Designing a minibinder against arsenate-mycothiol transferase ArsC1

The starting design is a 65-residue minibinder with this sequence: QELHLSLKQKRERQKMTRKVYRKMEELGMSADEKFRLAKDPDFLRRARREGLEKIREALIRERAQ

Its target is arsenate-mycothiol transferase ArsC1: MKILFLCTGNSCRSILSEVLFNNRAPAGWKAFSAGSKPSGIVHPFTLKTLENLGLSTEGLFSKHIDDCEQYQPDVVITVCDQAAQEACPLYLGAAIKAHWGLSDPSHLNLPEIEKLQEFQKTIDHINRRLDVLFSLDVKQLPRAELIAEINKISNIG

The two are predicted to dock like this:
């Protein structure tokens, strides 16, 4: 199963979602991330928090949705409200669509320690949703039930 | 509007940005300052052309006043 995580900037939340997913994903599952208006760079605290967890940040970069066309994801998940309001490209039309909104950990001008705590809260939130996603028996669920279960995960706070 | 860059160019931009982040970290810059400056394409072009040590010196002067 291939998942595309979308945010506007592809600098924080969608990058965190991609890396955390791929660290825990079952064999044959893969995530990517992109942005509708990519900032062009990954946020320094995105890199720092992942490295503090012992996760590789090698090869991460901010990219546009169209840079991911070749991957043909099975599921597209928006993680910020602005991305959820934007039209999805036609080549993603067959993919399951879901919105797993996340608070923006970078929006407040906080001291470094408090900013890192906000990034950790976002990481914990992503991991709680991934716990449920990876528990689904996707091979046994009809597509309509799979869509419903993936969308219900957004309720996990 | 964003420049139209190839995938290779986008990867190289992120590699340069990581080097710049390390220099800014040595200077005690906040994450918000690092992100704001690294988003500026003129800043990254200057860093590539002039070298990271000249950029570091310019940042020290700005931080002093």
């Amino acid at each position: 199963m291939k998942i595309l995580f979308l945010c506007t900037g592809n600098s924080c939340r969608s990058i965190l979602s991609e890396v955390l997913f791929n660290n825990r994903a079952p064999a044959g599952w893969k995530a990517f991330s992109a942005g509708s208006k990519p900032s062009g760079i990954v946020h320094p605290f995105t890199l720092k928090t992942l490295e503090n967890l012992g996760l590789s940040t090698e090869g991460l970069f901010s990219k546009h949705i169209d840079d991911c066309e070749q991957y043909q994801p099975d599921v597209v998940i928006t993680v910020c409200d602005q991305a959820a309001q934007e039209a999805c490209p036609l080549y993603l039309g067959a993919a399951i669509k879901a919105h797993w909104g996340l608070s923006d950990p970078s929006h407040l001008n906080l001291p470094e320690i408090e900013k890192l705590q906000e990034f950790q809260k976002t990481i914990d939130h992503i991991n709680r949703r991934l716990d449920v996603l990876f528990s689904l028996d996707v091979k046994q669920l009809p597509r309509a039930e799979l869509i419903a279960e993936i969308n219900k995960i957004s309720n996990i706070g | 509007q964003e420049l139209h860059l190839s995938l290779k160019q986008k990867r190289e931009r992120q590699k340069m940005t990581r080097k710049v982040y390390r220099k800014m970290e040595e200077l005690g810059m906040s994450a918000d300052e690092k992100f704001r400056l690294a988003k500026d394409p003129d800043f990254l072009r200057r860093a590539r052309r002039e070298g990271l040590e000249k950029i570091r010196e310019a940042l020290i002067r700005e931080r002093a006043q």

The binder rests two helices against the target. On helix 1, Leu7, Lys10 and Arg11 gather around target Phe61, while Gln14 and Tyr21 hydrogen-bond to the backbone of target Val42. On helix 2, Phe35 lies against target Ser11, Ile41, His43 and Pro44, and Asp32 forms a salt bridge with target Lys115.

All structures here, and every verdict on whether binding rises, falls or holds, are computed rather than measured. Each step makes one or more replacements in the template, the best binder so far.

1. Problem: Predict the direction in which arginine 18 to lysine shifts affinity for the target. Solution: Upward; predicted affinity rises sharply. On helix 1, Arg18 touches target Leu47, forms a salt bridge with target Glu51 and hydrogen-bonds to target Thr57, including its backbone. Lysine keeps Leu47 and a bond to Thr57 but gives up the bridge and the backbone bond, while binder Ser30 gains contact with target Glu112. The slimmer cation may fit better, though the contacts do not explain so large a gain. This variant becomes the template.

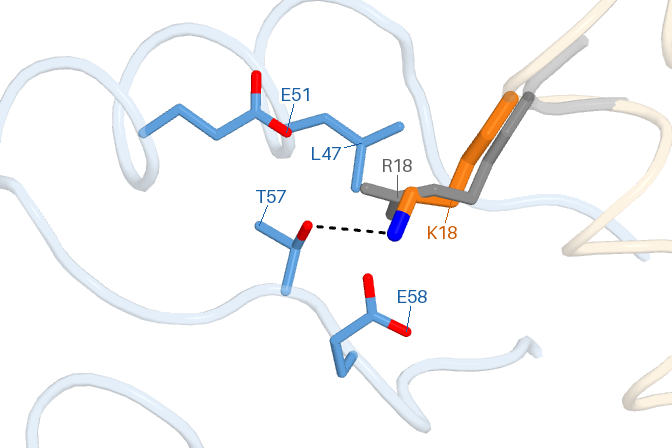
Arginine 18 to lysine, with the old side chain gray, the new one orange, and target Leu47, Glu51, Thr57 and Glu58 blue. Each close-up shows one of several predicted models, with close polar atoms joined by dashes; a bond that most other predictions lack is treated as absent in the text.

2. Problem: If the phenylalanine 35 to tyrosine variant were made, would it lose grip on the target? Solution: Yes, its modelled grip loosens greatly. The helix 2 ring still meets target Ile41, His43 and Pro44, and now hydrogen-bonds to target Ser11. Binder Glu2 and Arg13 pick up target Pro38 and Gly40, respectively, but binder Ser30 and Ala31 release target Glu112, and binder Lys39 leaves target Ser39. Accommodating the hydroxyl may nudge helix 2 out of place. The template keeps Phe35.

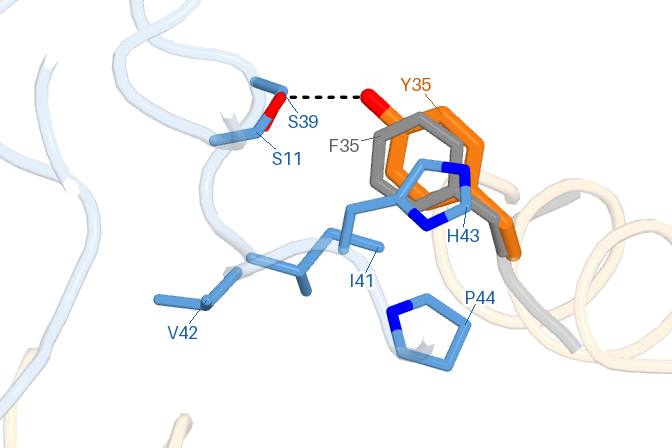
Phenylalanine 35 to tyrosine, beside target Ser11, Ile41, His43 and Pro44.

3. Problem: Is arginine 11 to leucine with threonine 17 to tyrosine something I'd regret ordering? Solution: Probably; predicted binding gets much worse. On helix 1, Leu11 retains target Phe61 and adds target Gly59, while Tyr17 touches target Ile41 as threonine does. Binder Arg13 gains a bond to target Gly40, but binder Ser30 and Ala31 lose target Glu112, and binder Phe35 loses target Ser11. The binder may sit differently, though neither replacement can be singled out. Both are dropped.

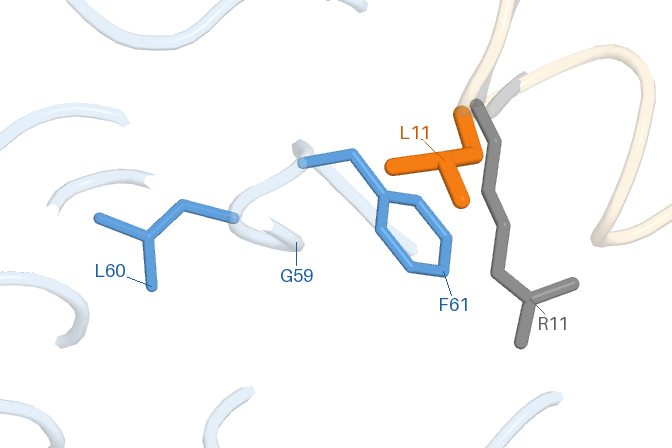
Arginine 11 to leucine, near target Gly59, Leu60 and Phe61.

4. Problem: Predict how tyrosine 21 to arginine with lysine 39 to arginine shifts affinity. Solution: Downward; computed affinity drops steeply. In the template, Tyr21 bonds to the backbone of target Val42 and leans on target Pro44 and Leu47, while Lys39 touches target Ser39 and Ile41. The variant cannot be placed reliably, so its contacts are unknown. Trading a ring for a charge on that nonpolar patch is a plausible cause, but the two effects are not separated. The template stands.

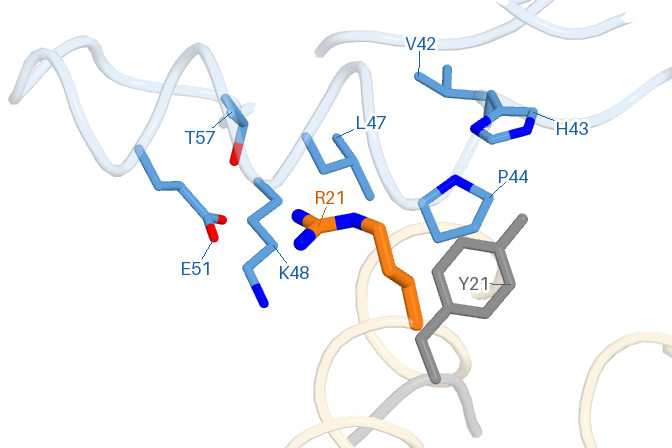
Tyrosine 21 to arginine, overlaid on the template's pose near target Val42, Pro44 and Leu47.

5. Problem: Would a variant with arginine 11 to lysine and glutamine 14 to arginine lose grip? Solution: Yes, its grip is expected to loosen greatly. Both original helix 1 residues touch target Phe61, and Gln14 also nestles against target Val42 and bonds to its backbone. No trustworthy arrangement emerges for the variant. Arginine may be too long for glutamine's place, although Lys11 could contribute. Neither is kept.

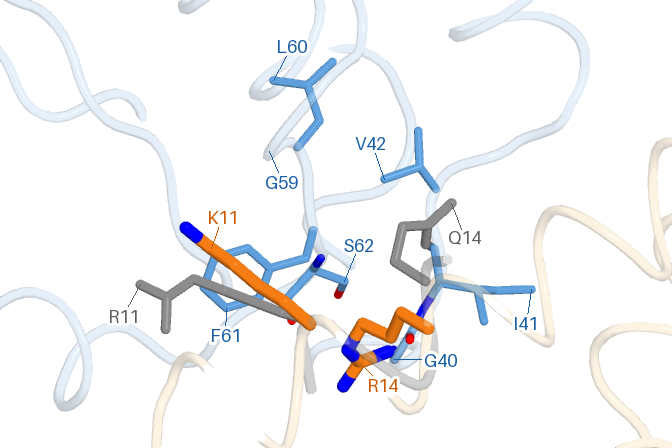
Glutamine 14 to arginine and arginine 11 to lysine, overlaid on the template's pose near target Val42 and Phe61.

6. Problem: Would I regret ordering methionine 16 to leucine with valine 20 to leucine? Solution: No, predicted binding improves. Neither helix 1 position holds a lasting target contact before or after, but nearby binder Arg13 gains a hydrogen bond to the backbone of target Gly40. Leucine favors helices, so the pair may steady this one and help indirectly. Both enter the template.

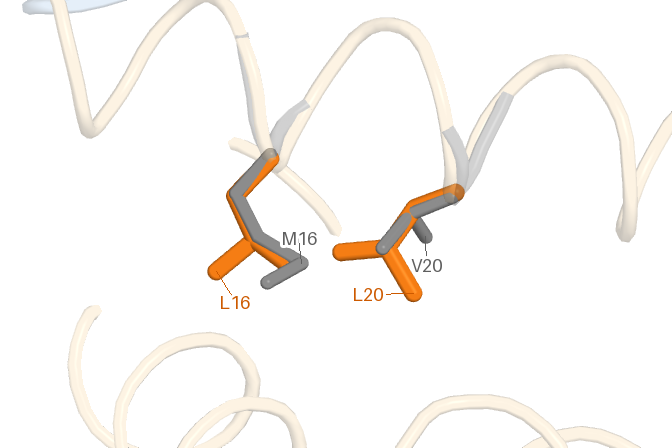
Methionine 16 to leucine and valine 20 to leucine, with no target residue near enough to show.

7. Problem: Predict the direction in which lysine 34 to alanine shifts affinity. Solution: Downward; predicted affinity drops. Lys34 on helix 2 rests against target Pro44, and alanine loses that contact. Binder Ala31 picks up the proline, apparently without making up for lysine's long hydrocarbon stem. Lys34 stays.

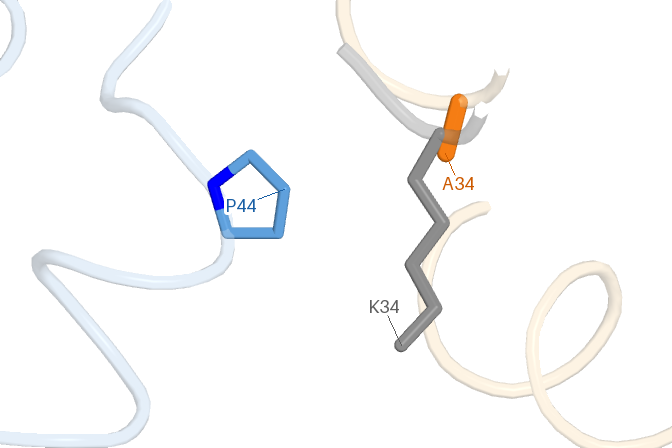
Lysine 34 to alanine, beside target Pro44.

8. Problem: Would glutamine 14 to arginine with alanine 38 to leucine cost the binder grip? Solution: Yes, its modelled grip is far looser. In the template, Gln14 holds target Val42 and Phe61, and Ala38 on helix 2 sits against target Ile41. The variant's position on the target is uncertain. Both replacements add bulk at the interface, so either might crowd it. The template is unchanged.

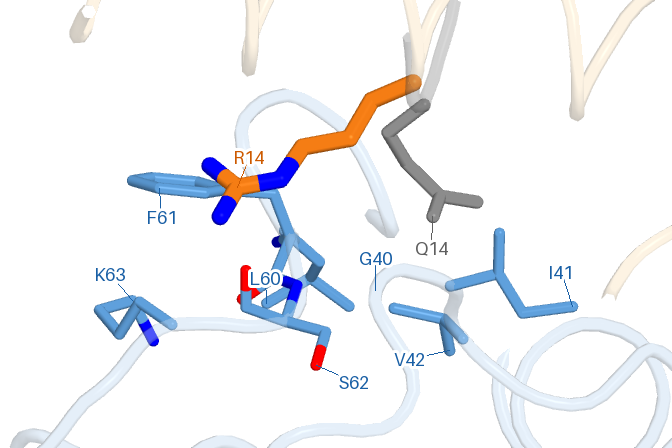
Glutamine 14 to arginine, overlaid on the template's pose near target Ile41, Val42 and Phe61.

9. Problem: Is lysine 39 to phenylalanine something I'd regret ordering, binding-wise? Solution: Probably; computed binding gets much worse. Lys39 on helix 2 lies against target Ile41, a seemingly suitable partner for a nonpolar ring, yet the variant has no dependable bound position. The site may need lysine's flexibility or charge, but there are no new contacts to confirm this. Lys39 remains.

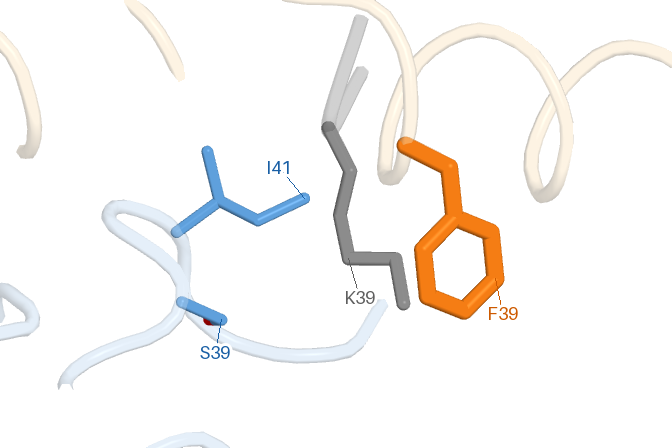
Lysine 39 to phenylalanine, overlaid on the template's pose near target Ser39 and Ile41.

10. Problem: Predict the direction in which lysine 23 to glutamate shifts affinity. Solution: Neither direction; predicted affinity is about the same. This helix 1 position has no persistent target contact with either side chain, which probably explains why reversing its charge matters little. The template stays as it is.

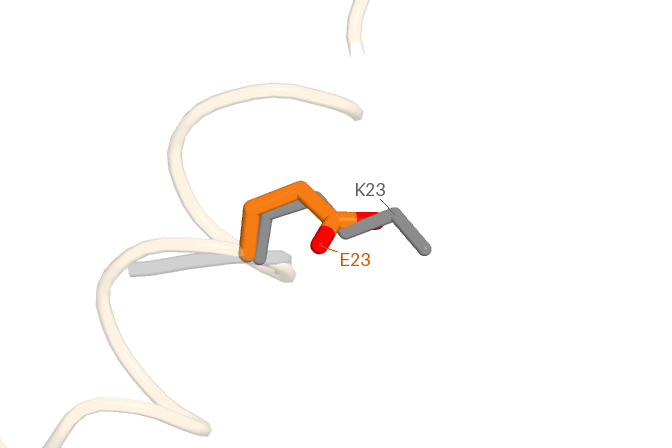
Lysine 23 to glutamate, with no target residue close enough to draw.

11. Problem: Would a variant with glutamine 14 to arginine and serine 30 to aspartate lose grip? Solution: Yes, a much looser grip is predicted. The template's Gln14 bonds to target Val42, and its loop residue Ser30 touches target Glu112. The variant's contacts cannot be read with confidence. Arginine could disrupt the bond, aspartate could repel the glutamate, or both. Neither is carried forward.

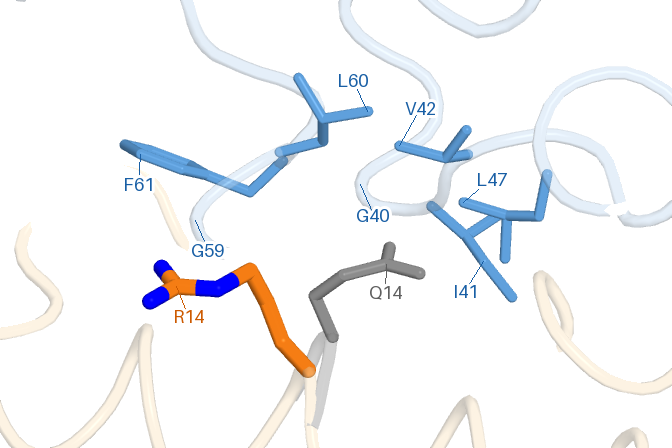
Glutamine 14 to arginine, near target Ile41, Val42, Leu60 and Phe61.

12. Problem: Would I regret ordering arginine 13 to lysine with methionine 29 to glutamine? Solution: Probably; modelled binding gets worse. Arg13 on helix 1 touches target Gly40 and bonds to its backbone, whereas lysine only grazes target Gly40 and Ile41. Binder loop position 29 has no regular target contact in either form. Lysine's shorter reach may explain the decline, though an indirect effect of Gln29 remains possible. Both are discarded.

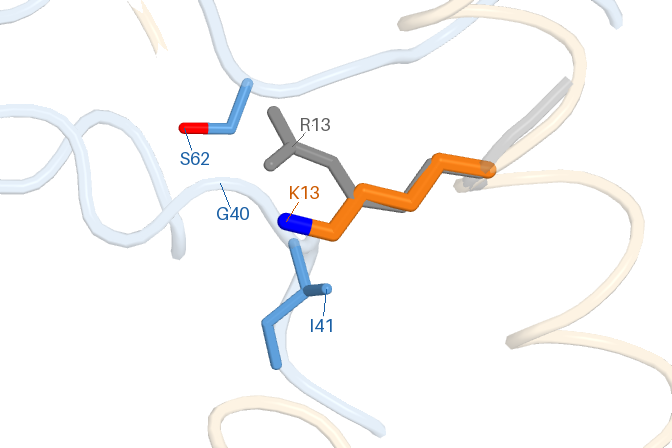
Arginine 13 to lysine, beside target Gly40, Ile41 and Ser62.

13. Problem: Predict the direction in which glutamine 14 to glutamate shifts affinity. Solution: Downward; affinity is expected to drop. Glutamate preserves the bond to the backbone of target Val42 and the packing against target Val42 and Phe61, so the contacts alone do not explain it. Partly burying a charge probably costs more than burying a neutral amide of similar shape. Gln14 stays.

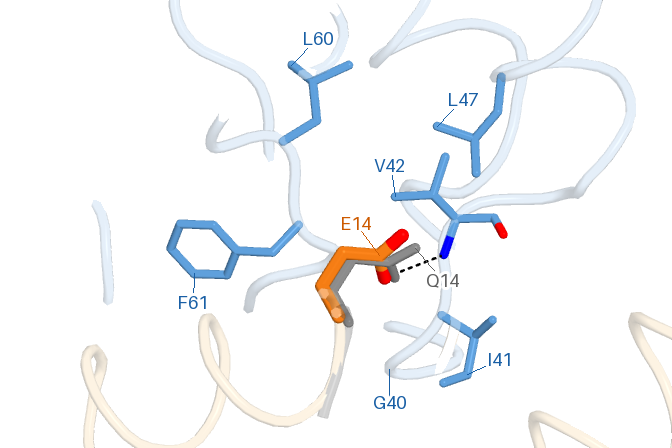
Glutamine 14 to glutamate, near target Val42, Leu47 and Phe61.

14. Problem: If the alanine 31 to histidine variant were made, would it lose grip? Solution: Yes, its computed grip weakens greatly. Ala31 on helix 2 touches target Phe45 and bonds through its own backbone to target Glu112. Histidine reaches target Pro44, Phe45 and Lys48, but that bond disappears, as does binder Ser30's contact with Glu112. The larger ring may wedge this end of the helix away. The template keeps Ala31.

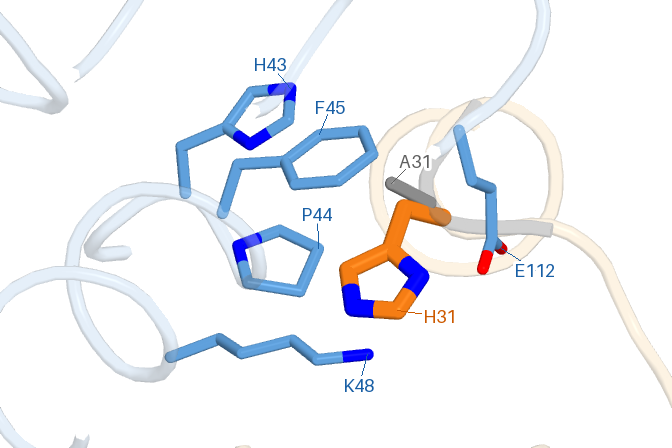
Alanine 31 to histidine, among target Pro44, Phe45, Lys48 and Glu112.

15. Problem: Is threonine 17 to valine with lysine 23 to glutamate something I'd regret ordering? Solution: No, predicted binding improves. Binder Val17 touches target Ile41 just as threonine does, and binder Glu23 still has no lasting target partner. Since Glu23 alone makes little difference in step 10, valine probably supplies the gain: it keeps threonine's shape but offers isoleucine a methyl in place of a hydroxyl. Both join the template.

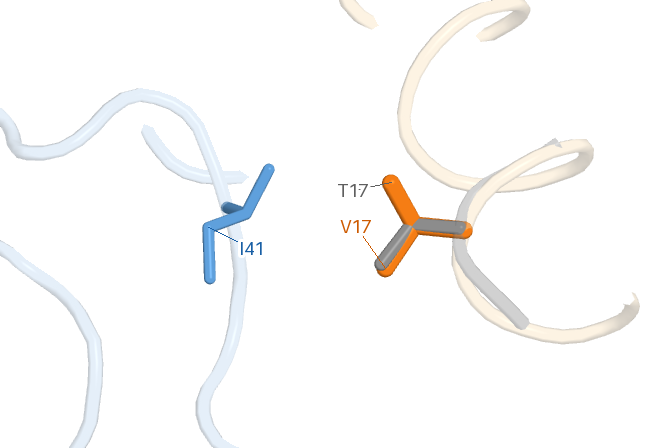
Threonine 17 to valine, beside target Ile41.

16. Problem: Predict how glutamine 14 to arginine with lysine 18 to arginine shifts affinity. Solution: Downward; modelled affinity falls sharply. Binder Arg14 gives up target Val42 and lies along target Gly59, Leu60 and Phe61. The template's Lys18 bonds to target Thr57 and pairs with target Glu58; arginine instead touches target Leu47 and bonds to the backbones of target Thr57 and Leu60. Binder Glu2 gains target Pro38, while binder Tyr21 and Ser30 lose target His43 and Glu112, respectively. Both replacements may hurt, since one removes a backbone bond and the other reverses step 1. Neither is kept.

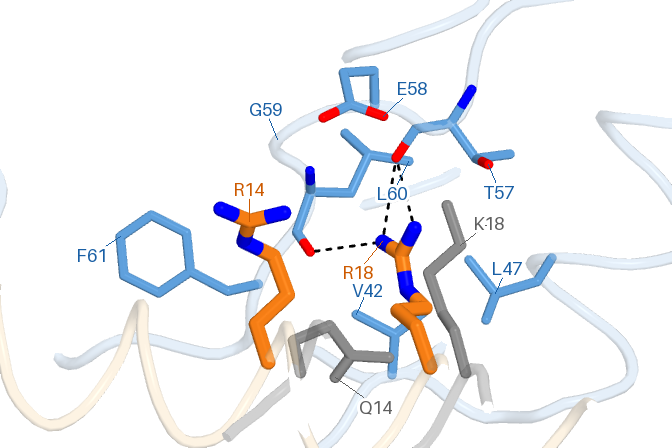
Glutamine 14 to arginine and lysine 18 to arginine, near target Val42, Leu47 and Thr57 through Phe61.

17. Problem: Would a variant with glutamine 14 to arginine and lysine 39 to serine lose grip? Solution: Yes, its predicted grip is far weaker. The template's Gln14 engages target Val42 and Phe61, and its Lys39 reaches target Ile41. No reliable placement is found for the variant. Arginine may overfill one site while serine falls short at the other, but their shares are unknown. The template stands.

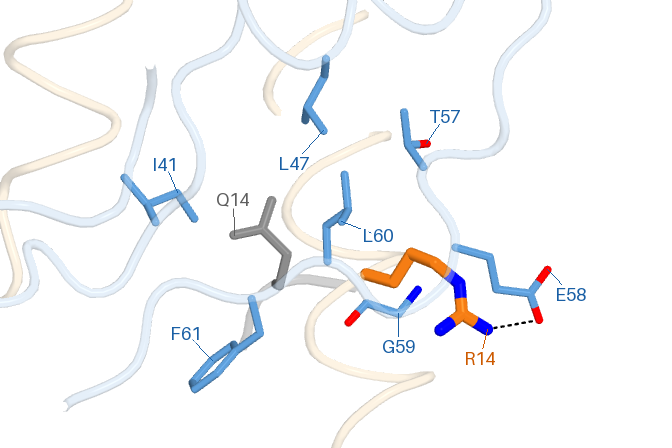
Glutamine 14 to arginine, near target Ile41, Gly59, Leu60 and Phe61.

The best design overall carries Leu16, Val17, Lys18, Leu20 and Glu23. Its interface is modelled with confidence, and it is predicted to bind far better than the start. Its sequence is: QELHLSLKQKRERQKLVKKLYREMEELGMSADEKFRLAKDPDFLRRARREGLEKIREALIRERAQ

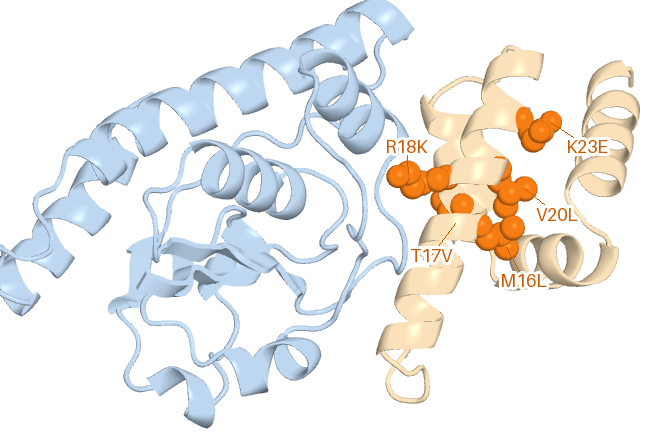
The whole final complex, with the target pale blue, the binder pale orange and the side chains that differ from the start as orange spheres.

The predictions favor a binder that hydrogen-bonds to the backbone of the target's Gly40 to Val42 loop and covers the nonpolar side chains nearby. On the binder, that means a long Arg13, a neutral Gln14 and an aromatic Tyr21 for the bonds, with a compact, nonpolar Val17 and a Phe35 ring against target Ile41. Binder lysines suit position 18, beside target Thr57 and Glu58, and positions 34 and 39, against target Pro44 and Ile41. A small Ala31 appears to keep helix 2 near target Glu112, and the binder's Leu16 and Leu20 help as a pair without steadily touching the target. The final model also has binder Leu7, Lys10 and Arg11 around target Phe61, and salt bridges from binder Lys10, Glu25 and Asp32 to target Asp67, Lys48 and Lys115, though no step tests these individually.

The predictions disfavor arginine at binder position 18, histidine's bulk at 31, alanine at 34, an added hydroxyl at 35 and phenylalanine at 39. They also argue against charge at 14: glutamate lowers predicted binding by itself, and every variant with arginine there fares far worse, although always alongside another replacement.